User: My target is a Streptomyces NUDIX hydrolase: MDDDARRAWSRTVAYFRCLDEHATHRHHFRHTDEDGNHWYFEAVPDRDELVVIKQPEVTGSGRLLRYSWQHLEDAHGFLTDQPIDPAEDPVETVTAEEFGRVWAG

The starting binder is a nanobody: EVQLVESGGGVVQPGRSLRLSCAASGFTFRKYRMHWVRQAPGKGLEWIGNIAFLGYTKYNPSLKSLVTISRDDSTNTLYLQMNSLRAEDTAIYYCARPPPFSSRSDIEHLAYWGKGTLVTVSS

Co-folded model of the target and the binder:
Amino acid sequence: MDDDARRAWSRTVAYFRCLDEHATHRHHFRHTDEDGNHWYFEAVPDRDELVVIKQPEVTGSGRLLRYSWQHLEDAHGFLTDQPIDPAEDPVETVTAEEFGRVWAG
Amino acid sequence: EVQLVESGGGVVQPGRSLRLSCAASGFTFRKYRMHWVRQAPGKGLEWIGNIAFLGYTKYNPSLKSLVTISRDDSTNTLYLQMNSLRAEDTAIYYCARPPPFSSRSDIEHLAYWGKGTLVTVSS
Repeated sequence: MDDDARRAWSRTVAYFRCLDEHATHRHHFRHTDEDGNHWYFEAVPDRDELVVIKQPEVTGSGRLLRYSWQHLEDAHGFLTDQPIDPAEDPVETVTAEEFGRVWAG
Repeated sequence: EVQLVESGGGVVQPGRSLRLSCAASGFTFRKYRMHWVRQAPGKGLEWIGNIAFLGYTKYNPSLKSLVTISRDDSTNTLYLQMNSLRAEDTAIYYCARPPPFSSRSDIEHLAYWGKGTLVTVSS
């Protein structure tokens, strides 16, 4: 990893960490894709967007994948940097309790 | 609506460099991971790489030494710099944006595509 890539990675970690540490309101969503994977999202406001800061995925085979500023990316996926638009996106609101059970595994 | 317009293609001699541009509109460009993909004549789509919203880049390992992806969020523009071009780099080059929610980078999950710009490397 060259120096430019290392700096960009550090900025990305810092951005999501800052949102996680300073959030006053958290929103929780779920999406089930065509392959039977269950995607969950914890999102917080940044200006006029809802930014995903935690993203567990339960695959069709039952495997739990977890992404956050502490684990941005692996061979199976990454923490999305795309905002959630609840009005347009095919997501369902879920409770913090349901999200927490999935996150904890 | 989401629009992506590539430019900068053309005929170039082997060994030269070329920079492609992708003008984006209809969405908040700076918040999205953006991709470059190419298709050589008679071949399938080949992923080149992507750049995340804060500048982190990933590349196809076979192309990593030949390409650089960058972005300018003030002008909503994505760039692909290609160096030491060879005949096998002749292709239509596309920029693409993933759909909402997708954390996957594979070509089948890219929802919005430009029309492409043709690069021909020929003596």

How does it sit?

Model: Binder Lys31 pairs with target Glu49, CDR2 lies against the target helix bearing Trp9 and Tyr15, and CDR3 reaches target Trp39, Phe41 and Phe78. Numbering runs sequentially along each chain, without an antibody scheme. All structures and binding effects here are computed, not measured in a laboratory.

User: What does F53N do to the nanobody?

Model: Phe53 rests against target Tyr15, Phe16 and Asp81. The substitution is predicted to be deleterious, leaving no reliable placement. A small polar amide probably suits this aromatic patch poorly.

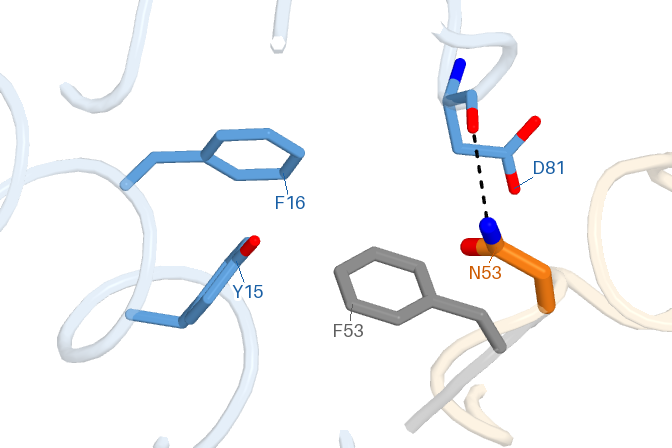
F53N beside target Tyr15, Phe16 and Asp81, with the old side chain gray, the new orange and target residues blue. Dashes in these pictures mark polar contacts in a single prediction; the text counts only contacts that most of the models share.

User: And T28E/Y32K?

Model: Thr28 grazes target Glu49, and Tyr32 leans on target Gln82. Computed binding goes down. Lys32 still meets Gln82, but Glu28 finds no stable partner. Either losing the ring or putting an acid near Glu49 could be responsible.

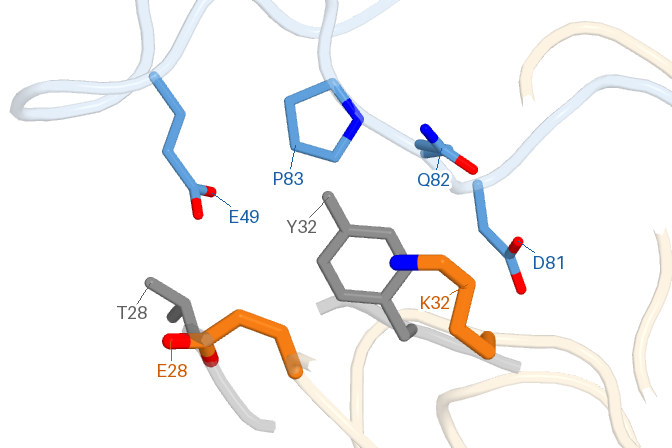
T28E/Y32K near target Glu49 and Gln82.

User: What about Y32W/F53L?

Model: Tyr32 contacts target Gln82, and Phe53 the aromatic patch. The predicted effect is strongly negative. The modelled complex is too uncertain for contacts to explain why.

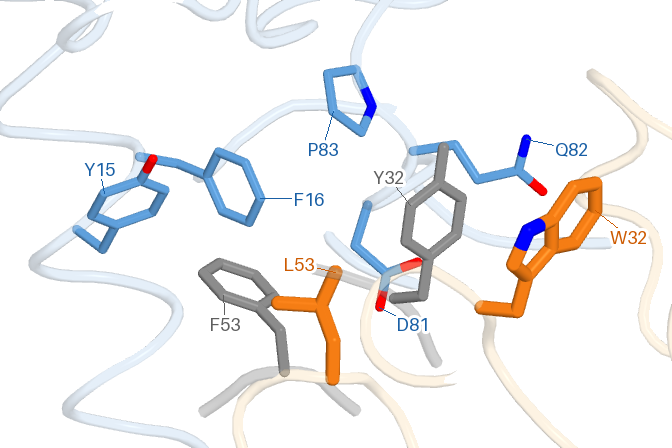
Y32W/F53L near target Tyr15, Phe16 and Gln82.

User: How does S105T fare?

Model: Ser105 brushes target Phe78. Predicted binding is reduced, with no dependable pose. The added methyl might crowd the loop, but that is conjecture.

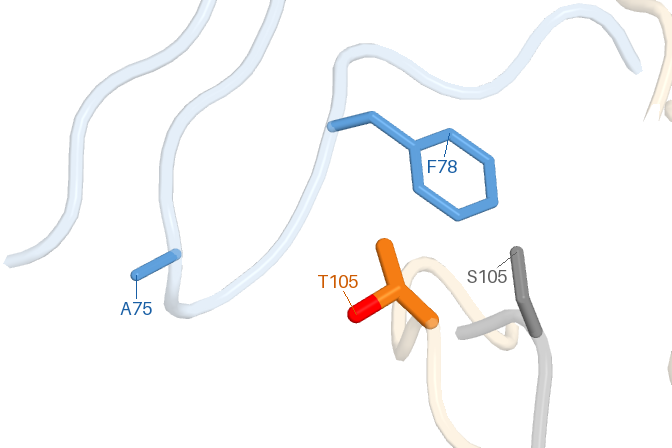
S105T beside target Ala75 and Phe78.

User: And P98N/F101L?

Model: Pro98 skims target Gln82, while Phe101 sits among target Phe41, Ile84, Asp89, Pro90 and Val91. The pair is computed to be favorable, making this the current lead. Leu101 trades Ile84 for target His31 and hydrogen-bonds through its backbone to Gln82; Asn98 makes only glancing contact. Leucine may fit the pocket better, though neither substitution is isolated.

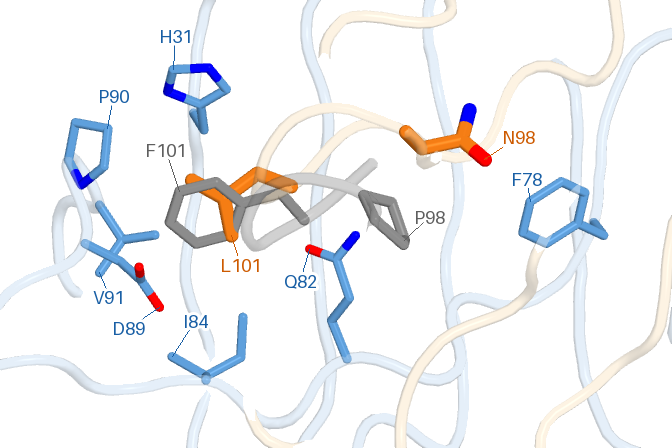
P98N/F101L among target His31, Gln82 and Pro90.

User: Building on that, A52H/Y56F/P99D?

Model: Ala52 and Pro99 graze target Asp81 and Gln82, respectively. Tyr56 lies along the helix and hydrogen-bonds to target Glu73. Computed binding goes down sharply, and no clear placement emerges. Removing the tyrosine hydroxyl is one possible cause among several.

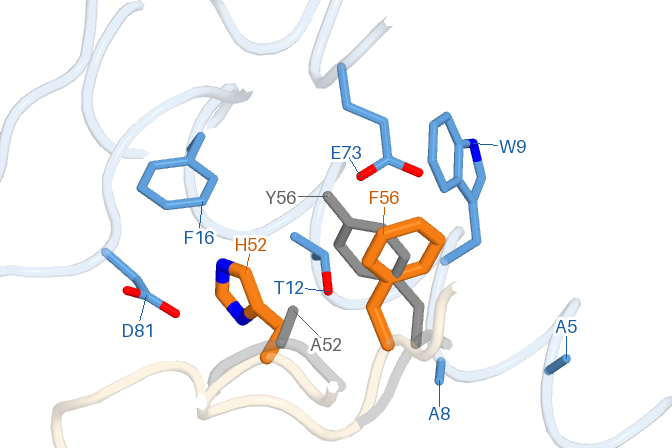
A52H/Y56F near target Trp9, Glu73 and Asp81.

User: What happens with K58M/R97Y?

Model: Lys58 forms a salt bridge with target Glu73 and bonds to the backbone of target Asp74; Arg97 hardly reaches target Gln82. The trial is predicted to be neutral, so the current lead stays. Met58 rests on Glu73, Tyr97 remains peripheral, and binder Leu101 loses its backbone bond. The salt bridge seems dispensable.

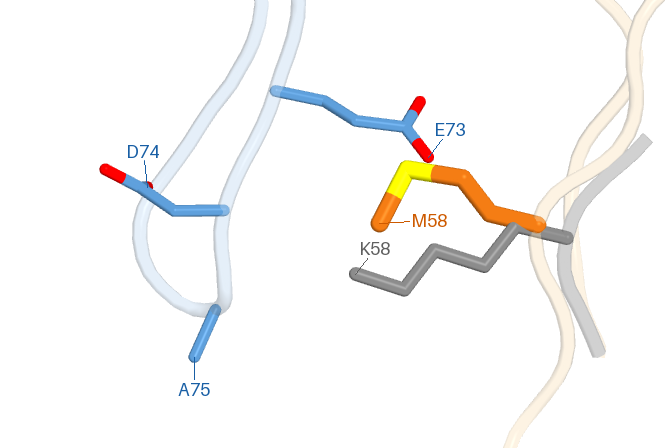
K58M beside target Glu73 and Asp74.

User: And K31H/S103T?

Model: Lys31 pairs with target Glu49 and touches target Pro83. Ser103 hydrogen-bonds to the target's Gln55 and Phe78 backbone. Predicted binding is improved, and both substitutions carry forward. Binder His31 hydrogen-bonds to Glu49 and adds a backbone bond with target Gln82, while Thr103 keeps serine's contacts. The new bond may help, but credit cannot be divided.

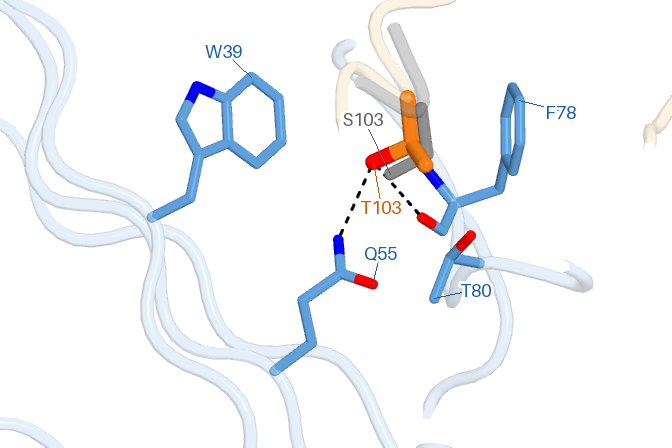
S103T among target Gln55, Phe78 and Thr80.

User: What about R33K/T103Q?

Model: Arg33 engages target Glu73, Phe78 and Asp81, and Thr103 bonds to target Gln55 and Phe78. This is computed to be highly unfavorable. Lys33 keeps arginine's partners, but Gln103 gives up Gln55 and bonds to target Thr80. Binder Tyr56, Lys58 and Arg104 also lose hydrogen bonds. Glutamine is probably too long to replace a short hydroxyl side chain.

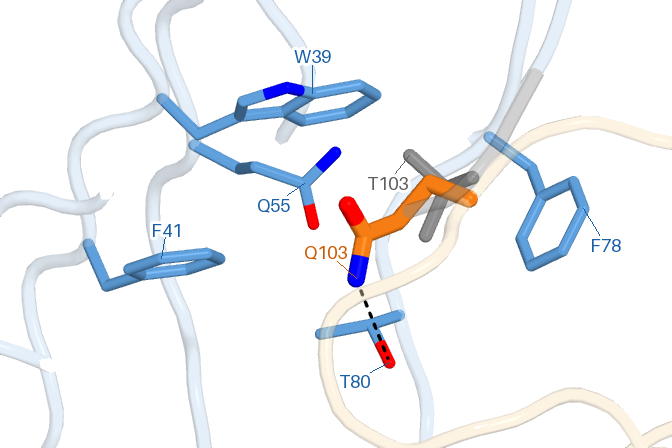
T103Q among target Gln55, Phe78 and Thr80.

User: And H31L/L101I/R104F?

Model: Binder His31 bonds to target Glu49, Leu101 fills the pocket by target Phe41, and Arg104 engages target Asn37, Trp39 and Glu57. Predicted binding is greatly reduced, without a trustworthy pose. Nonpolar side chains at 31 and 104 cannot make the former polar bonds, which may contribute.

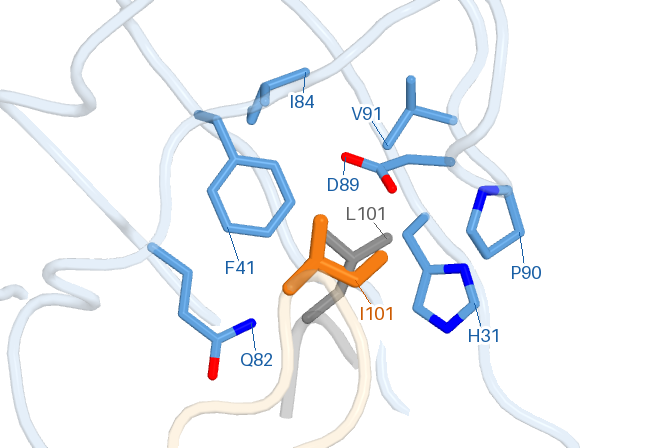
L101I among target His31, Phe41 and Pro90.

User: How about F53L/L101Y/S105P?

Model: Phe53 covers the aromatic patch, Leu101 occupies its pocket, and Ser105 shares a backbone bond with target His76. The predicted effect is negative. Leu53 retains phenylalanine's contacts, Tyr101 leaves target Phe41 and Pro90 while bonding to target Gln82 and Asp89, and Pro105 loses the backbone bond. Tyrosine's polar tip or proline's missing amide hydrogen could be the cause.

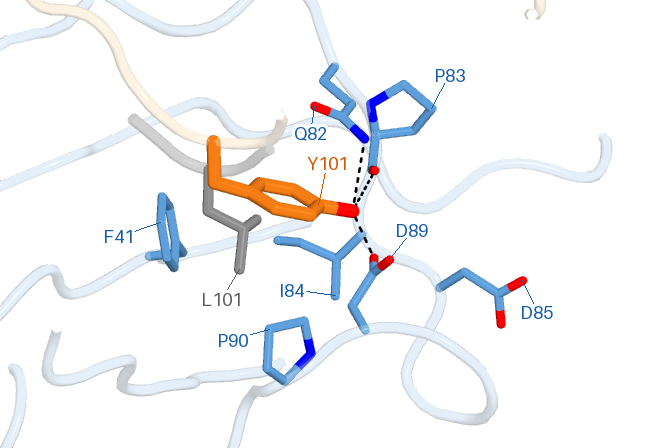
L101Y among target Phe41, Gln82 and Asp89.

User: And Y32F/F53L/P100E?

Model: Tyr32 leans on target Gln82, which Pro100 only brushes, and Phe53 meets target Tyr15, Phe16 and Asp81. The combination is predicted to be beneficial and becomes the current lead. Phe32 and Glu100 contact Gln82 as before. Leu53 keeps only Asp81, while binder Leu54 shifts its packing from target Thr12 to Arg11. These contacts do not clearly explain the gain.

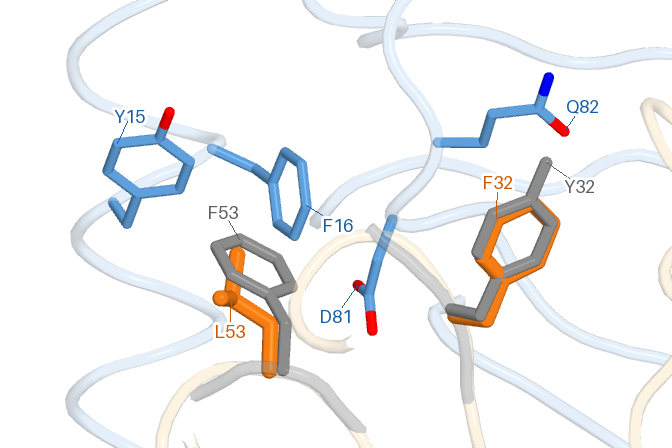
Y32F/F53L near target Tyr15, Asp81 and Gln82.

User: What does H31N do?

Model: Binder His31 contacts target Glu49, Gln82 and Pro83. Computed binding goes down steeply. Asn31 keeps Gln82 and Pro83 but loses the Glu49 hydrogen bond, and binder Ser105 loses its bond to target His76. Asparagine is likely too short to reach the acid.

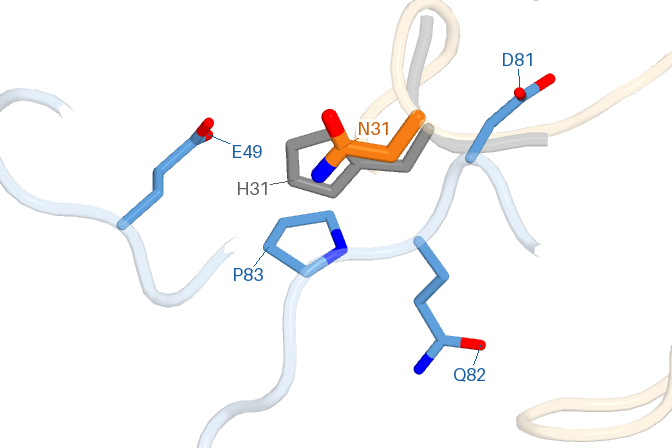
H31N beside target Glu49, Gln82 and Pro83.

User: And G55D?

Model: Gly55 scarcely meets target Ala8. The predicted effect is positive, and Asp55 joins the current lead. Its contact is equally faint, leaving the gain unexplained, although longer-range attraction to target Arg11 is plausible.

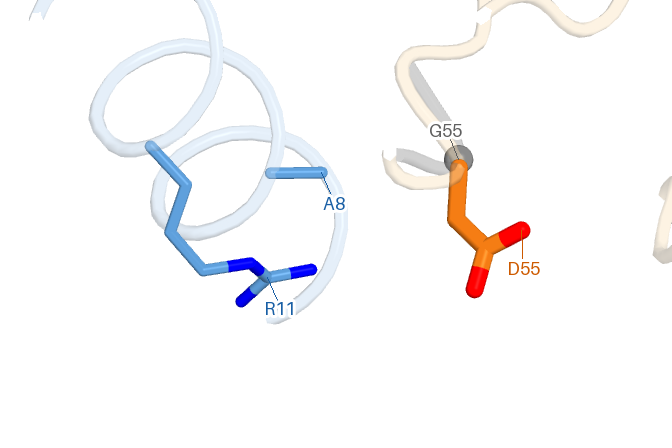
G55D near target Ala8 and Arg11.

User: What about R33K/Y56H/S105D?

Model: Arg33 contacts target Glu73 and Phe78, Tyr56 target Trp9 and Glu73, and Ser105 the target backbone at His76 and Gly77. The trial is predicted to be strongly deleterious. Lys33 preserves its contacts, but His56 loses Glu73, and Asp105 gives up the backbone bonds and sits near that same acid. Repulsion and lost hydrogen bonds may both matter.

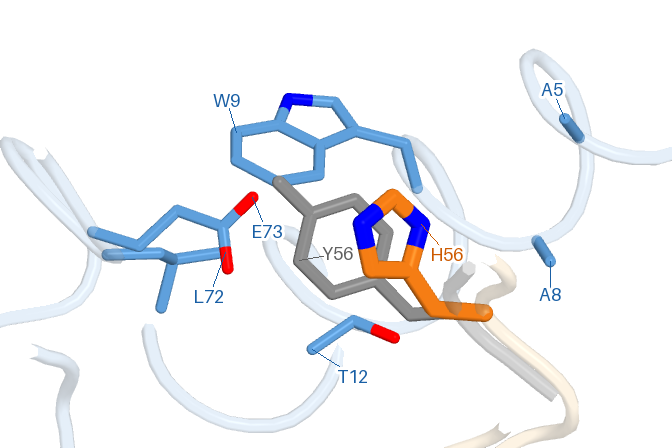
Y56H beside target Trp9 and Glu73.

User: And Y56A/T103S/R104N?

Model: Tyr56 bonds to target Glu73, Thr103 to target Gln55 and Phe78, and Arg104 to target Asn37 and Glu57. The set is computed to be unfavorable. Ala56 keeps only target Trp9, and Asn104 merely skims the surface. Since Ser103 retains threonine's contacts, the other substitutions are likelier causes.

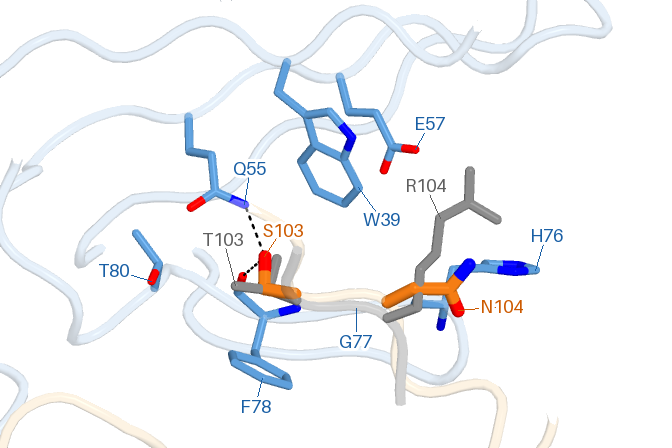
T103S/R104N near target Trp39, Gln55 and Glu57.

User: How does F32M/L101G fare?

Model: Phe32 rests on target Gln82, and Leu101 on target His31, Phe41, Gln82, Asp89 and Pro90. Predicted binding is much reduced. Met32 still meets Gln82, but Gly101 hardly touches anything, and binder His31 loses its backbone bond. Emptying the pocket is the likeliest explanation.

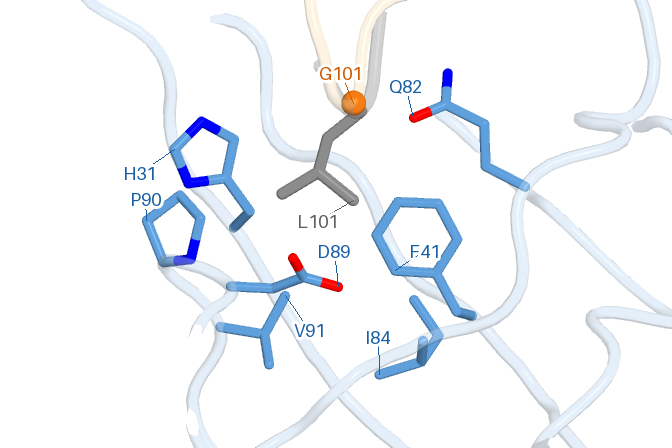
L101G among target His31, Phe41 and Pro90.

User: And K58N?

Model: Lys58 forms a salt bridge with target Glu73. Predicted binding is essentially unchanged, so the current lead keeps lysine. Asn58 hydrogen-bonds to Glu73 instead, again suggesting that charge is optional here.

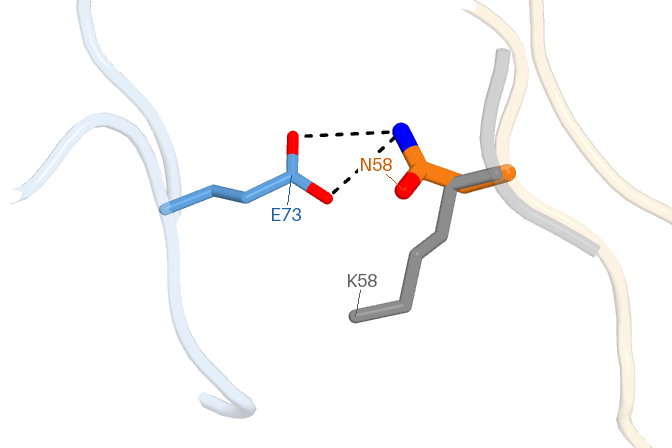
K58N beside target Glu73.

User: Which design comes out best overall?

Model: The one carrying K31H/Y32F/F53L/G55D/P98N/P100E/F101L/S103T, with predicted binding greatly improved over the start: EVQLVESGGGVVQPGRSLRLSCAASGFTFRHFRMHWVRQAPGKGLEWIGNIALLDYTKYNPSLKSLVTISRDDSTNTLYLQMNSLRAEDTAIYYCARNPELSTRSDIEHLAYWGKGTLVTVSS

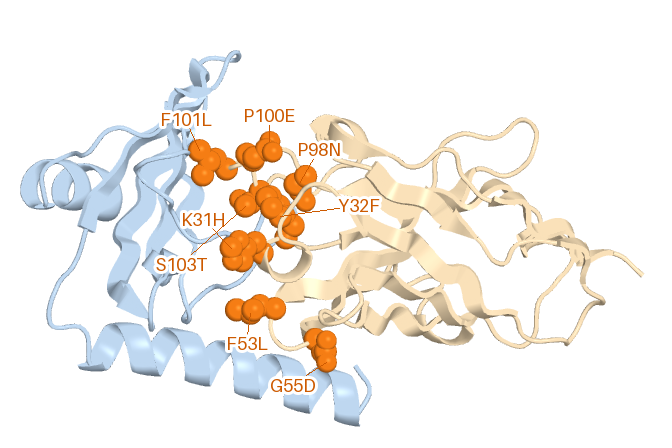
The final complex, with the target pale blue, the binder pale orange and side chains differing from the start as orange spheres.

User: What does this target want from a binder?

Model: The final interface is modelled with confidence and draws on every CDR. In CDR1, the predictions favor histidine at 31, reaching target Glu49. They also support keeping Arg33: lysine preserves its contacts but appears only in strongly unfavorable combinations.

In CDR2, they favor a hydrophobic residue at 53, where leucine meets target Tyr15 and Phe16 in the final model, along with aspartate at 55 and a tyrosine at 56 that bonds to target Glu73. Position 58 is tolerant.

In CDR3, they favor leucine at 101 against target Phe41, a short hydroxyl side chain at 103 for target Gln55, arginine at 104 for target Asn37 and Glu57, and serine at 105 along the target backbone.

They argue against asparagine at 31 or 53 and threonine at 105. Less certainly, because the substitutions come in groups, they disfavor glycine or tyrosine at 101, a long side chain at 103, and proline or an acid at 105.